Redesigning a nanobody against a Desulfovibrio DsrE family protein

The target was a DsrE family protein from Desulfovibrio: MADALCLHIDANDPARLRLALKNARNYLTVVGEAPVTLLANGPAVNLFTAPNPELEAMAAELTGKGVRIELCQFALNEHKITPEQLWSCCTVVPAGMGALVEMQRKGYAYVKP

The starting nanobody, numbered sequentially along its chain, was: QVQLVESGGGSVQAGGSLRLSCAASGNTFSILAMGWFRQAPGKEREGVAALYTYDGPTYYADSVKGRFTVSLDNAKNTVYLQMNSLKPEDTALYYCAAARTFNKGRVLPVSFYDYWGQGTQVTVSA

The predicted pose of the binder on its target:
């Protein structure tokens, strides 16, 4: 299994999400299997509530291949988002920064597209 | 880091009711999902009911919908399972479980949960 990858986004910008999803797909295409997590905190959590059939389908494809999409609970609270509003492929974590620190301790490569 | 202690199990005749409790202690602020599972003799552990700890939805296995209700008392860090209209096939060891994450499509599978209680026996006689 190839090296683990963490992709981190924090801006409410669909272009950043698209780039991160493409990065994840391209990495897995080249290496086959690897732990890959896309972590969203701050305003980026809003991206996962908005109608965007292309990005939602791309996210669902990747989570079907084992990619984790993790959203910060503190950010959801700040932006008044409930889990019912999220795309079904999303996983909520208690704190985004905590997840990032933990992944780095586990040897994930950190990339902010 | 999190301890879960179940209580409220026992024996009851078919058609009866029981209420299970699960008290959580330790580092509970990081728990985003809690659920109830059961394992009958010779069978695999299966999800029964679950909830999101931030004022959110509840989830149920089809076999218990309309009969069981899961709830959370945040002040006591305690999750409950109210079991009504009990049937002999509900006989099992019931486990409380907690997870550090939440995903609305994956909250009933056993593999989702990080912490487990020791279980409480429920026996339903015909």
């Amino acid at each position: 299994m190839a090296d683990a990858l963490c992709l981190h986004i924090d801006a409410n910008d669909p272009a950043r999400l698209r780039l991160a999803l493409k990065n994840a797909r391209n990495y897995l295409t080249v290496v086959g299997e690897a732990p890959v997590t896309l972590l969203a905190n701050g305003p980026a959590v809003n991206l996962f509530t908005a109608p965007n059939p292309e990005l939602e389908a791309m996210a669902a494809e990747l989570t079907g291949k084992g990619v984790r999409i993790e959203l910060c609970q503190f950010a959801l609270n700040e932006h008044k988002i409930t889990p019912e509003q999220l795309w079904s492929c999303c996983t909520v974590v208690p704190a985004g920064m905590g997840a990032l620190v933990e992944m780095q301790r586990k040897g994930y490569a950190y990339v902010k597209p | 880091q999190v301890q879960l202690v179940e209580s409220g199990g026992g024996s009851v005749q078919a058609g009866g009711s029981l209420r299970l409790s699960c008290a959580a202690s330790g580092n509970t602020f990081s728990i985003l999902a809690m659920g109830w599972f059961r394992q009958a003799p010779g069978k695999e552990r299966e999800g029964v009911a679950a909830l999101y700890t931030y004022d959110g939805p509840t989830y149920y296995a089809d076999s218990v919908k309309g009969r069981f209700t899961v709830s959370l008392d945040n002040a006591k860090n305690t999750v409950y399972l109210q079991m009504n209209s009990l049937k002999p096939e509900d006989t099992a060891l019931y486990y409380c479980a907690a997870a550090r994450t939440f995903n609305k499509g994956r909250v009933l599978p056993v593999s989702f949960y990080d912490y487990w209680g020791q279980g409480t026996q429920v026996t339903v006689s015909a």

Every structure and binding outcome here was computed, and nothing was measured.

The first trial made the replacements L32Y and Y54A. Leu32, in CDR1, had rested against the target's Val92, Val93 and Pro94, and Tyr54, in CDR2, against its Gln73. This binder was predicted to stick far worse than the starting design. It could not be placed reliably, so crowding by Tyr32 was only a guess.

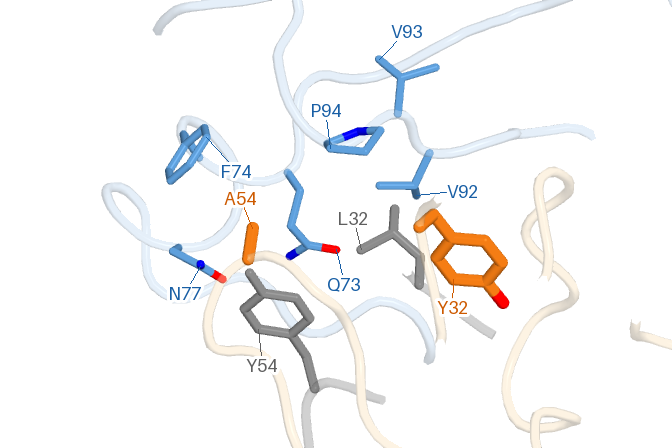
L32Y and Y54A near target Gln73 and Val92 to Pro94, with old side chains gray, new ones orange and target residues blue. In every panel, a dashed line is a polar contact in that particular model; the text counts only contacts that most of the models share.

Next came R100Y and R106Q in CDR3. Arg100 had formed a salt bridge with the target's Glu102, while Arg106 sat near its like-charged Arg68. Edited this way, the binder was expected to bind about as strongly, and the start remained the working design. Tyr100 grazed target Val92 and Pro94, and Gln106 made no lasting contact. Perhaps losing an attraction and a repulsion evened out.

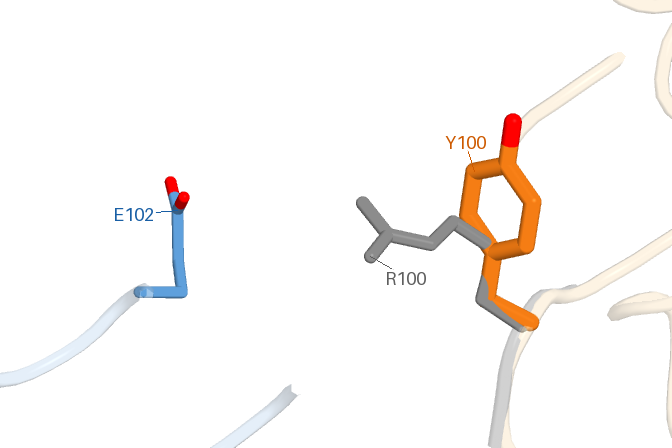
R100Y beside target Glu102.

The third trial combined T101E and G105N in CDR3. Thr101 had leaned on the target's Thr91, and Gly105 had no steady partner. The computed result was a gain in binding, and this became the working design. Glu101 kept the Thr91 contact and formed a salt bridge with target Arg68, plausibly outweighing repulsion from neighboring Glu70. Asn105 brushed target Ser88 and binder Tyr54 reached target Asn77, so the credit could have been shared.

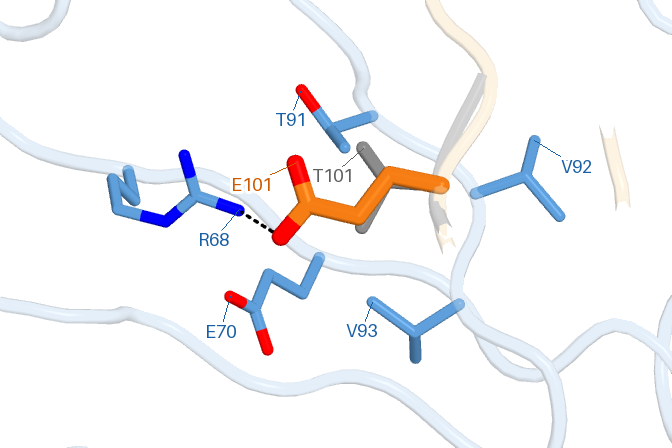
T101E with target Arg68, Glu70 and Thr91.

R100Y then returned with F102V. Arg100 by now only skimmed the target, whereas Phe102 lay against target Pro83 and Val92 and hydrogen-bonded to Val92, backbone to backbone. The variant was predicted to stick far worse than the working design, and it had no trustworthy pose. Since R100Y had been tolerated earlier, suspicion fell on valine being too small to replace the ring.

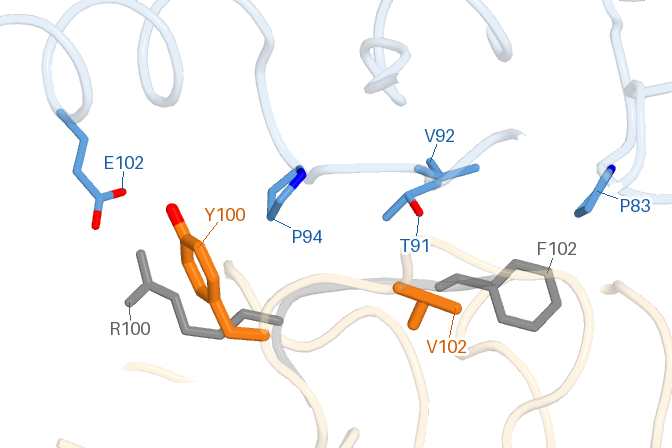
F102V and R100Y laid onto the earlier pose, near target Pro83, Val92 and Glu102.

The fifth trial tested S30F and E101W. Ser30, in CDR1, had touched the target's Pro94, and Glu101 had held its Arg68 and Thr91. With these replacements, modelled binding was weaker. Phe30 still met Pro94 and Trp101 still met Thr91, so the added bulk apparently bought little while the salt bridge was lost.

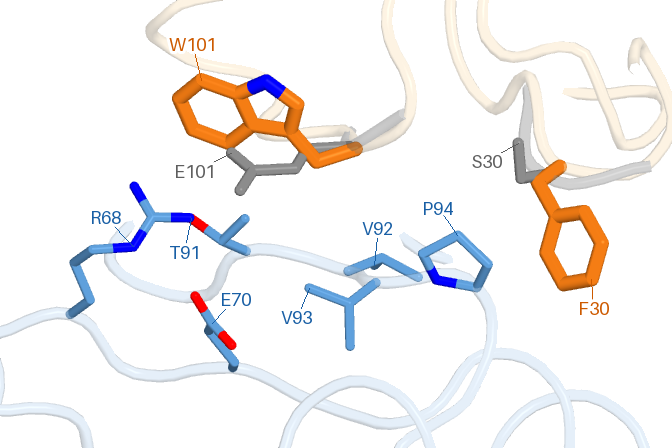
E101W and S30F with target Arg68, Thr91 and Pro94.

E101Q and N103F followed. Glu101 had paired with target Arg68, and Asn103 had hydrogen-bonded to target Thr91 and the Cys90 backbone. The prediction was a loss relative to the working design. Gln101 offered Arg68 a neutral hydrogen bond, and Phe103 lay along target Cys89, Cys90 and Thr91. Either sacrifice of polar bonding could have mattered, and binder Arg100 regaining its salt bridge did not compensate.

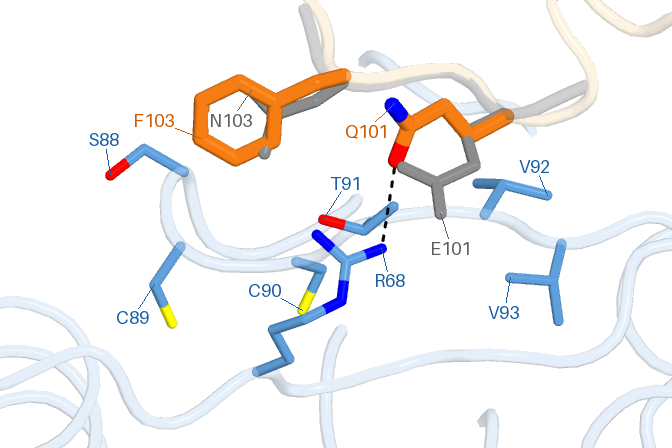
N103F and E101Q with target Arg68 and Cys89 to Thr91.

The seventh trial introduced L32D and Y52K. Leu32 had covered the target's Gln73 and Val92 to Pro94, while Tyr52, in CDR2, hydrogen-bonded to Gln73 and touched Pro83. This binder was predicted to stick far worse, with no dependable placement. Putting charges against largely nonpolar surface was a likely cause, since they must shed water to sit there.

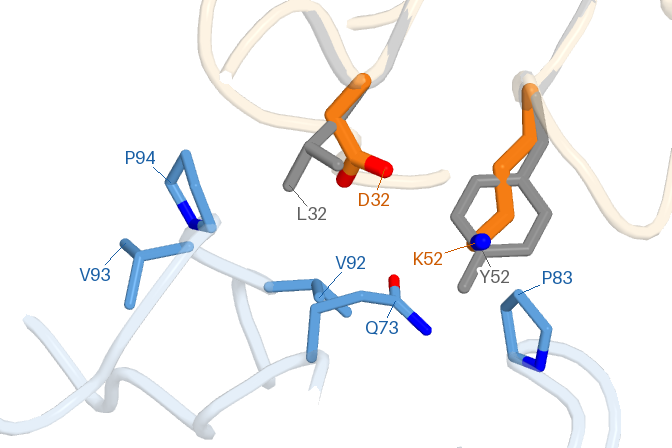
L32D and Y52K laid onto the earlier pose, near target Gln73, Pro83 and Val92 to Pro94.

Y54P was then paired with E101T. Tyr54 had contacted target Gln73 and Asn77, and Glu101 target Arg68 and Thr91. The binder was expected to bind about as strongly, and the working design stood. Pro54 grazed Gln73, Thr101 kept only Thr91, and binder Tyr52 lost its hydrogen bond. The contacts did not explain the tie, though proline stiffening CDR2 might have offset the missing salt bridge.

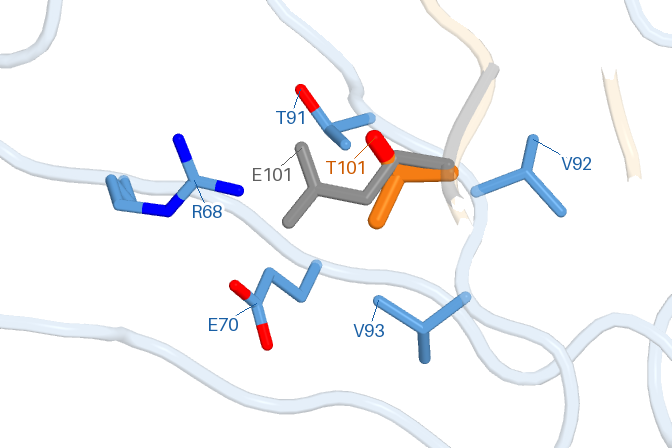
E101T with target Arg68, Glu70 and Thr91.

The ninth trial tried Y54P with P57R, both in CDR2. Tyr54 had lain against the target's Gln73 and Asn77, and Pro57 against its Glu84. Computed binding improved, and both replacements were carried forward. Pro54 settled against Gln73 and Arg57 spanned target Thr82 and Glu84. Binder Lys104 shifted its packing from Ser88 to Glu84, and Tyr52 again lost its hydrogen bond. Positive charge near Glu84 may have helped, although no salt bridge appeared.

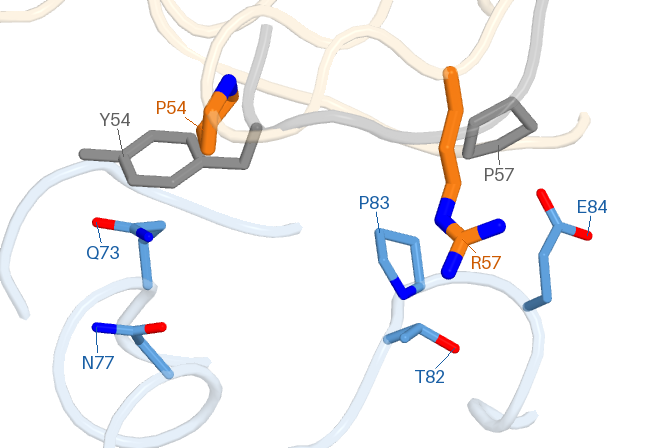
P57R and Y54P with target Gln73, Asn77, Thr82 and Glu84.

N103Q and P109T came next, in CDR3. Asn103 had been hydrogen-bonding to the target backbone at Ser88 and Cys90, and Pro109 had no regular contact. The variant was predicted to stick better and became the working design. Gln103 leaned on target Thr91 and hydrogen-bonded to it, Thr109 found no partner, and binder Asn105 lost a bond to the Ser88 backbone. This exchange did not clearly account for the gain.

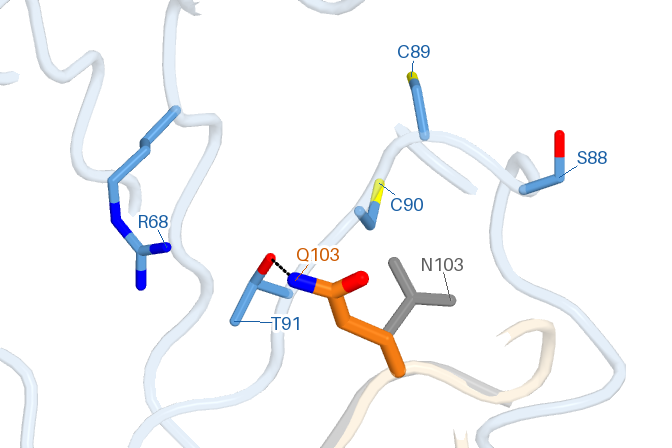
N103Q with target Ser88, Cys90 and Thr91.

The eleventh trial made L32I and Y59R. Leu32 had sat on target Gln73 and Val92 to Pro94, and Tyr59, in CDR2, had lain against target Glu84 and hydrogen-bonded to it. So edited, the binder was expected to bind far less strongly. Yet Ile32 kept the same partners, Arg59 formed a salt bridge with Glu84, and binder Phe29 and Arg100 gained contacts, although Ser30 left target Pro94. The contacts explained little; isoleucine's different branching or the lost aromatic ring might have spoiled the fit.

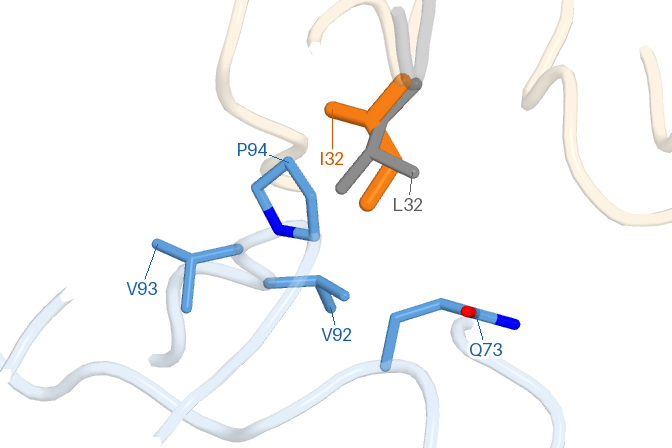
L32I with target Gln73 and Val92 to Pro94.

S30T and Y59F followed. Ser30 had touched the target's Pro94, and Tyr59 had hydrogen-bonded to its Glu84. The modelled result was a loss in binding. Thr30 only brushed Pro94 and Phe59 no longer held the target, although binder Arg57 gained a salt bridge to Glu84. That suggested the tyrosine hydroxyl was useful, without clearing S30T.

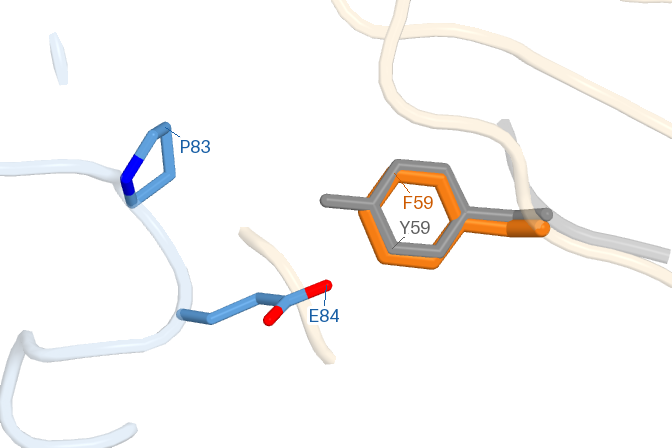
Y59F beside target Pro83 and Glu84.

The thirteenth trial combined Y52K and R100K. Tyr52 had rested on target Pro83, while Arg100 just grazed target Pro94. This binder was predicted to stick far worse, and its position was uncertain. R100K was a conservative change at a marginal contact, so losing the ring against Pro83 seemed the likelier cause.

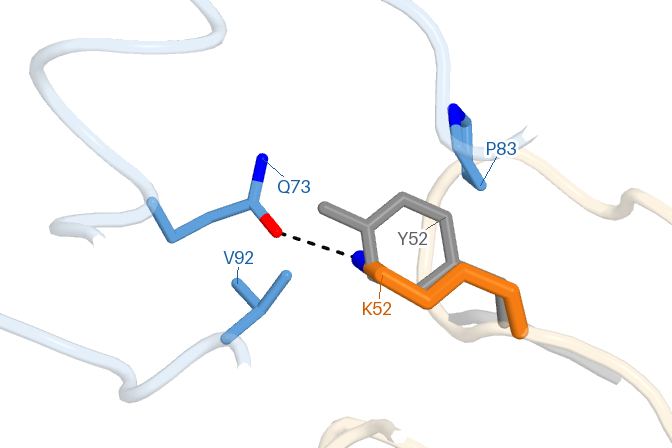
Y52K laid onto the earlier pose, near target Gln73, Pro83 and Val92.

K104L and N105S were then tested in CDR3. Lys104 had touched target Glu84 and hydrogen-bonded to the backbone there and at Leu86, and Asn105 had skimmed target Ser88. The binder was expected to bind more strongly, and it became the working design. Leu104 stayed against Glu84 without those bonds, Ser105 still skimmed Ser88, and binder Gln103 let go of target Thr91. Binder Arg57 formed a salt bridge with Glu84, perhaps favored by the removal of a competing positive charge.

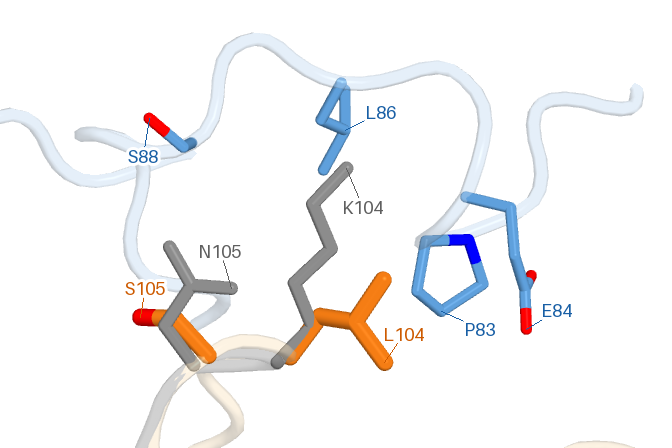
K104L and N105S with target Glu84, Leu86 and Ser88.

The fifteenth trial made R57M and E101M. Arg57 had formed a salt bridge with the target's Glu84, and Glu101 with its Arg68. The computed result was a loss relative to the working design. Met57 hardly reached Glu84, and Met101 lay on target Thr91 and Val93. Nonpolar contact apparently could not replace the charge pairs, even with binder Arg100 bridging to target Glu102 again.

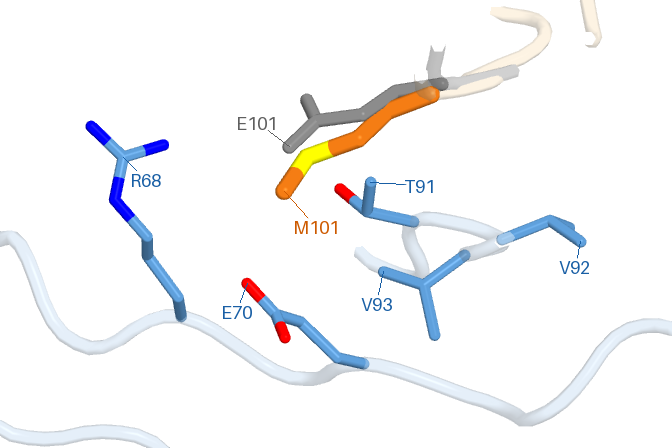
E101M with target Arg68, Thr91 and Val93.

L32S was tried with L104V. Leu32 had covered target Gln73 and Val92 to Pro94, and Leu104 had touched target Glu84. The variant was predicted to stick far worse. Val104 met both Pro83 and Glu84, but Ser32 only skimmed Val92 to Pro94 and binder Ser30 lost Pro94. Serine was probably too small and polar for that patch.

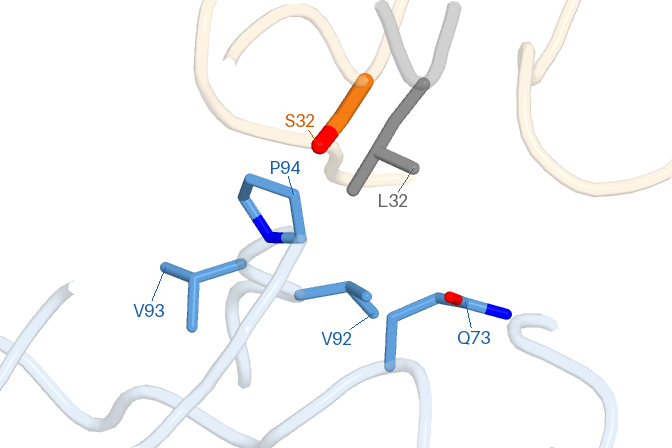
L32S with target Gln73 and Val92 to Pro94.

The best design therefore came from the fourteenth trial and carried Y54P, P57R, T101E, N103Q, K104L, G105S and P109T. It had a confidently modelled interface and was predicted to bind far better than the start: QVQLVESGGGSVQAGGSLRLSCAASGNTFSILAMGWFRQAPGKEREGVAALYTPDGRTYYADSVKGRFTVSLDNAKNTVYLQMNSLKPEDTALYYCAAAREFQLSRVLTVSFYDYWGQGTQVTVSA

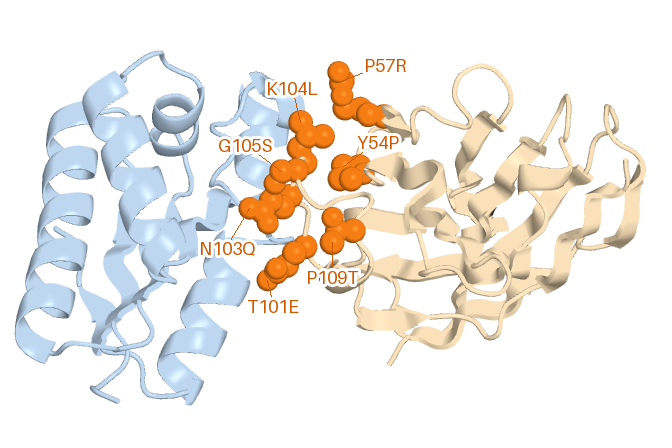
The final complex, with the target pale blue, the binder pale orange and side chains that differ from the start as orange spheres.

Replacements always came in pairs, so what this target wanted at any single position remained an inference. The predictions favored a nonpolar center, with binder Leu32 on target Val92 to Pro94, Tyr52 on Pro83, and Phe102 on Pro83 and Val92, its backbone bonded to the latter. Every variant that altered one of these binder residues fared far worse, even the one with isoleucine at 32.

Around that center, the predictions favored an acidic binder residue at 101 facing target Arg68, although threonine tied when paired with Y54P. Target Glu84 was best served by binder Arg57, the hydroxyl-bearing Tyr59 and a nonpolar Leu104. Small Ser30 suited target Pro94, and Pro54 suited Gln73, while binder Arg100's salt bridge appeared dispensable. The predictions argued against charging, shrinking or reshaping the central side chains, and against trading the charge pairs at 57 and 101 for hydrophobic bulk.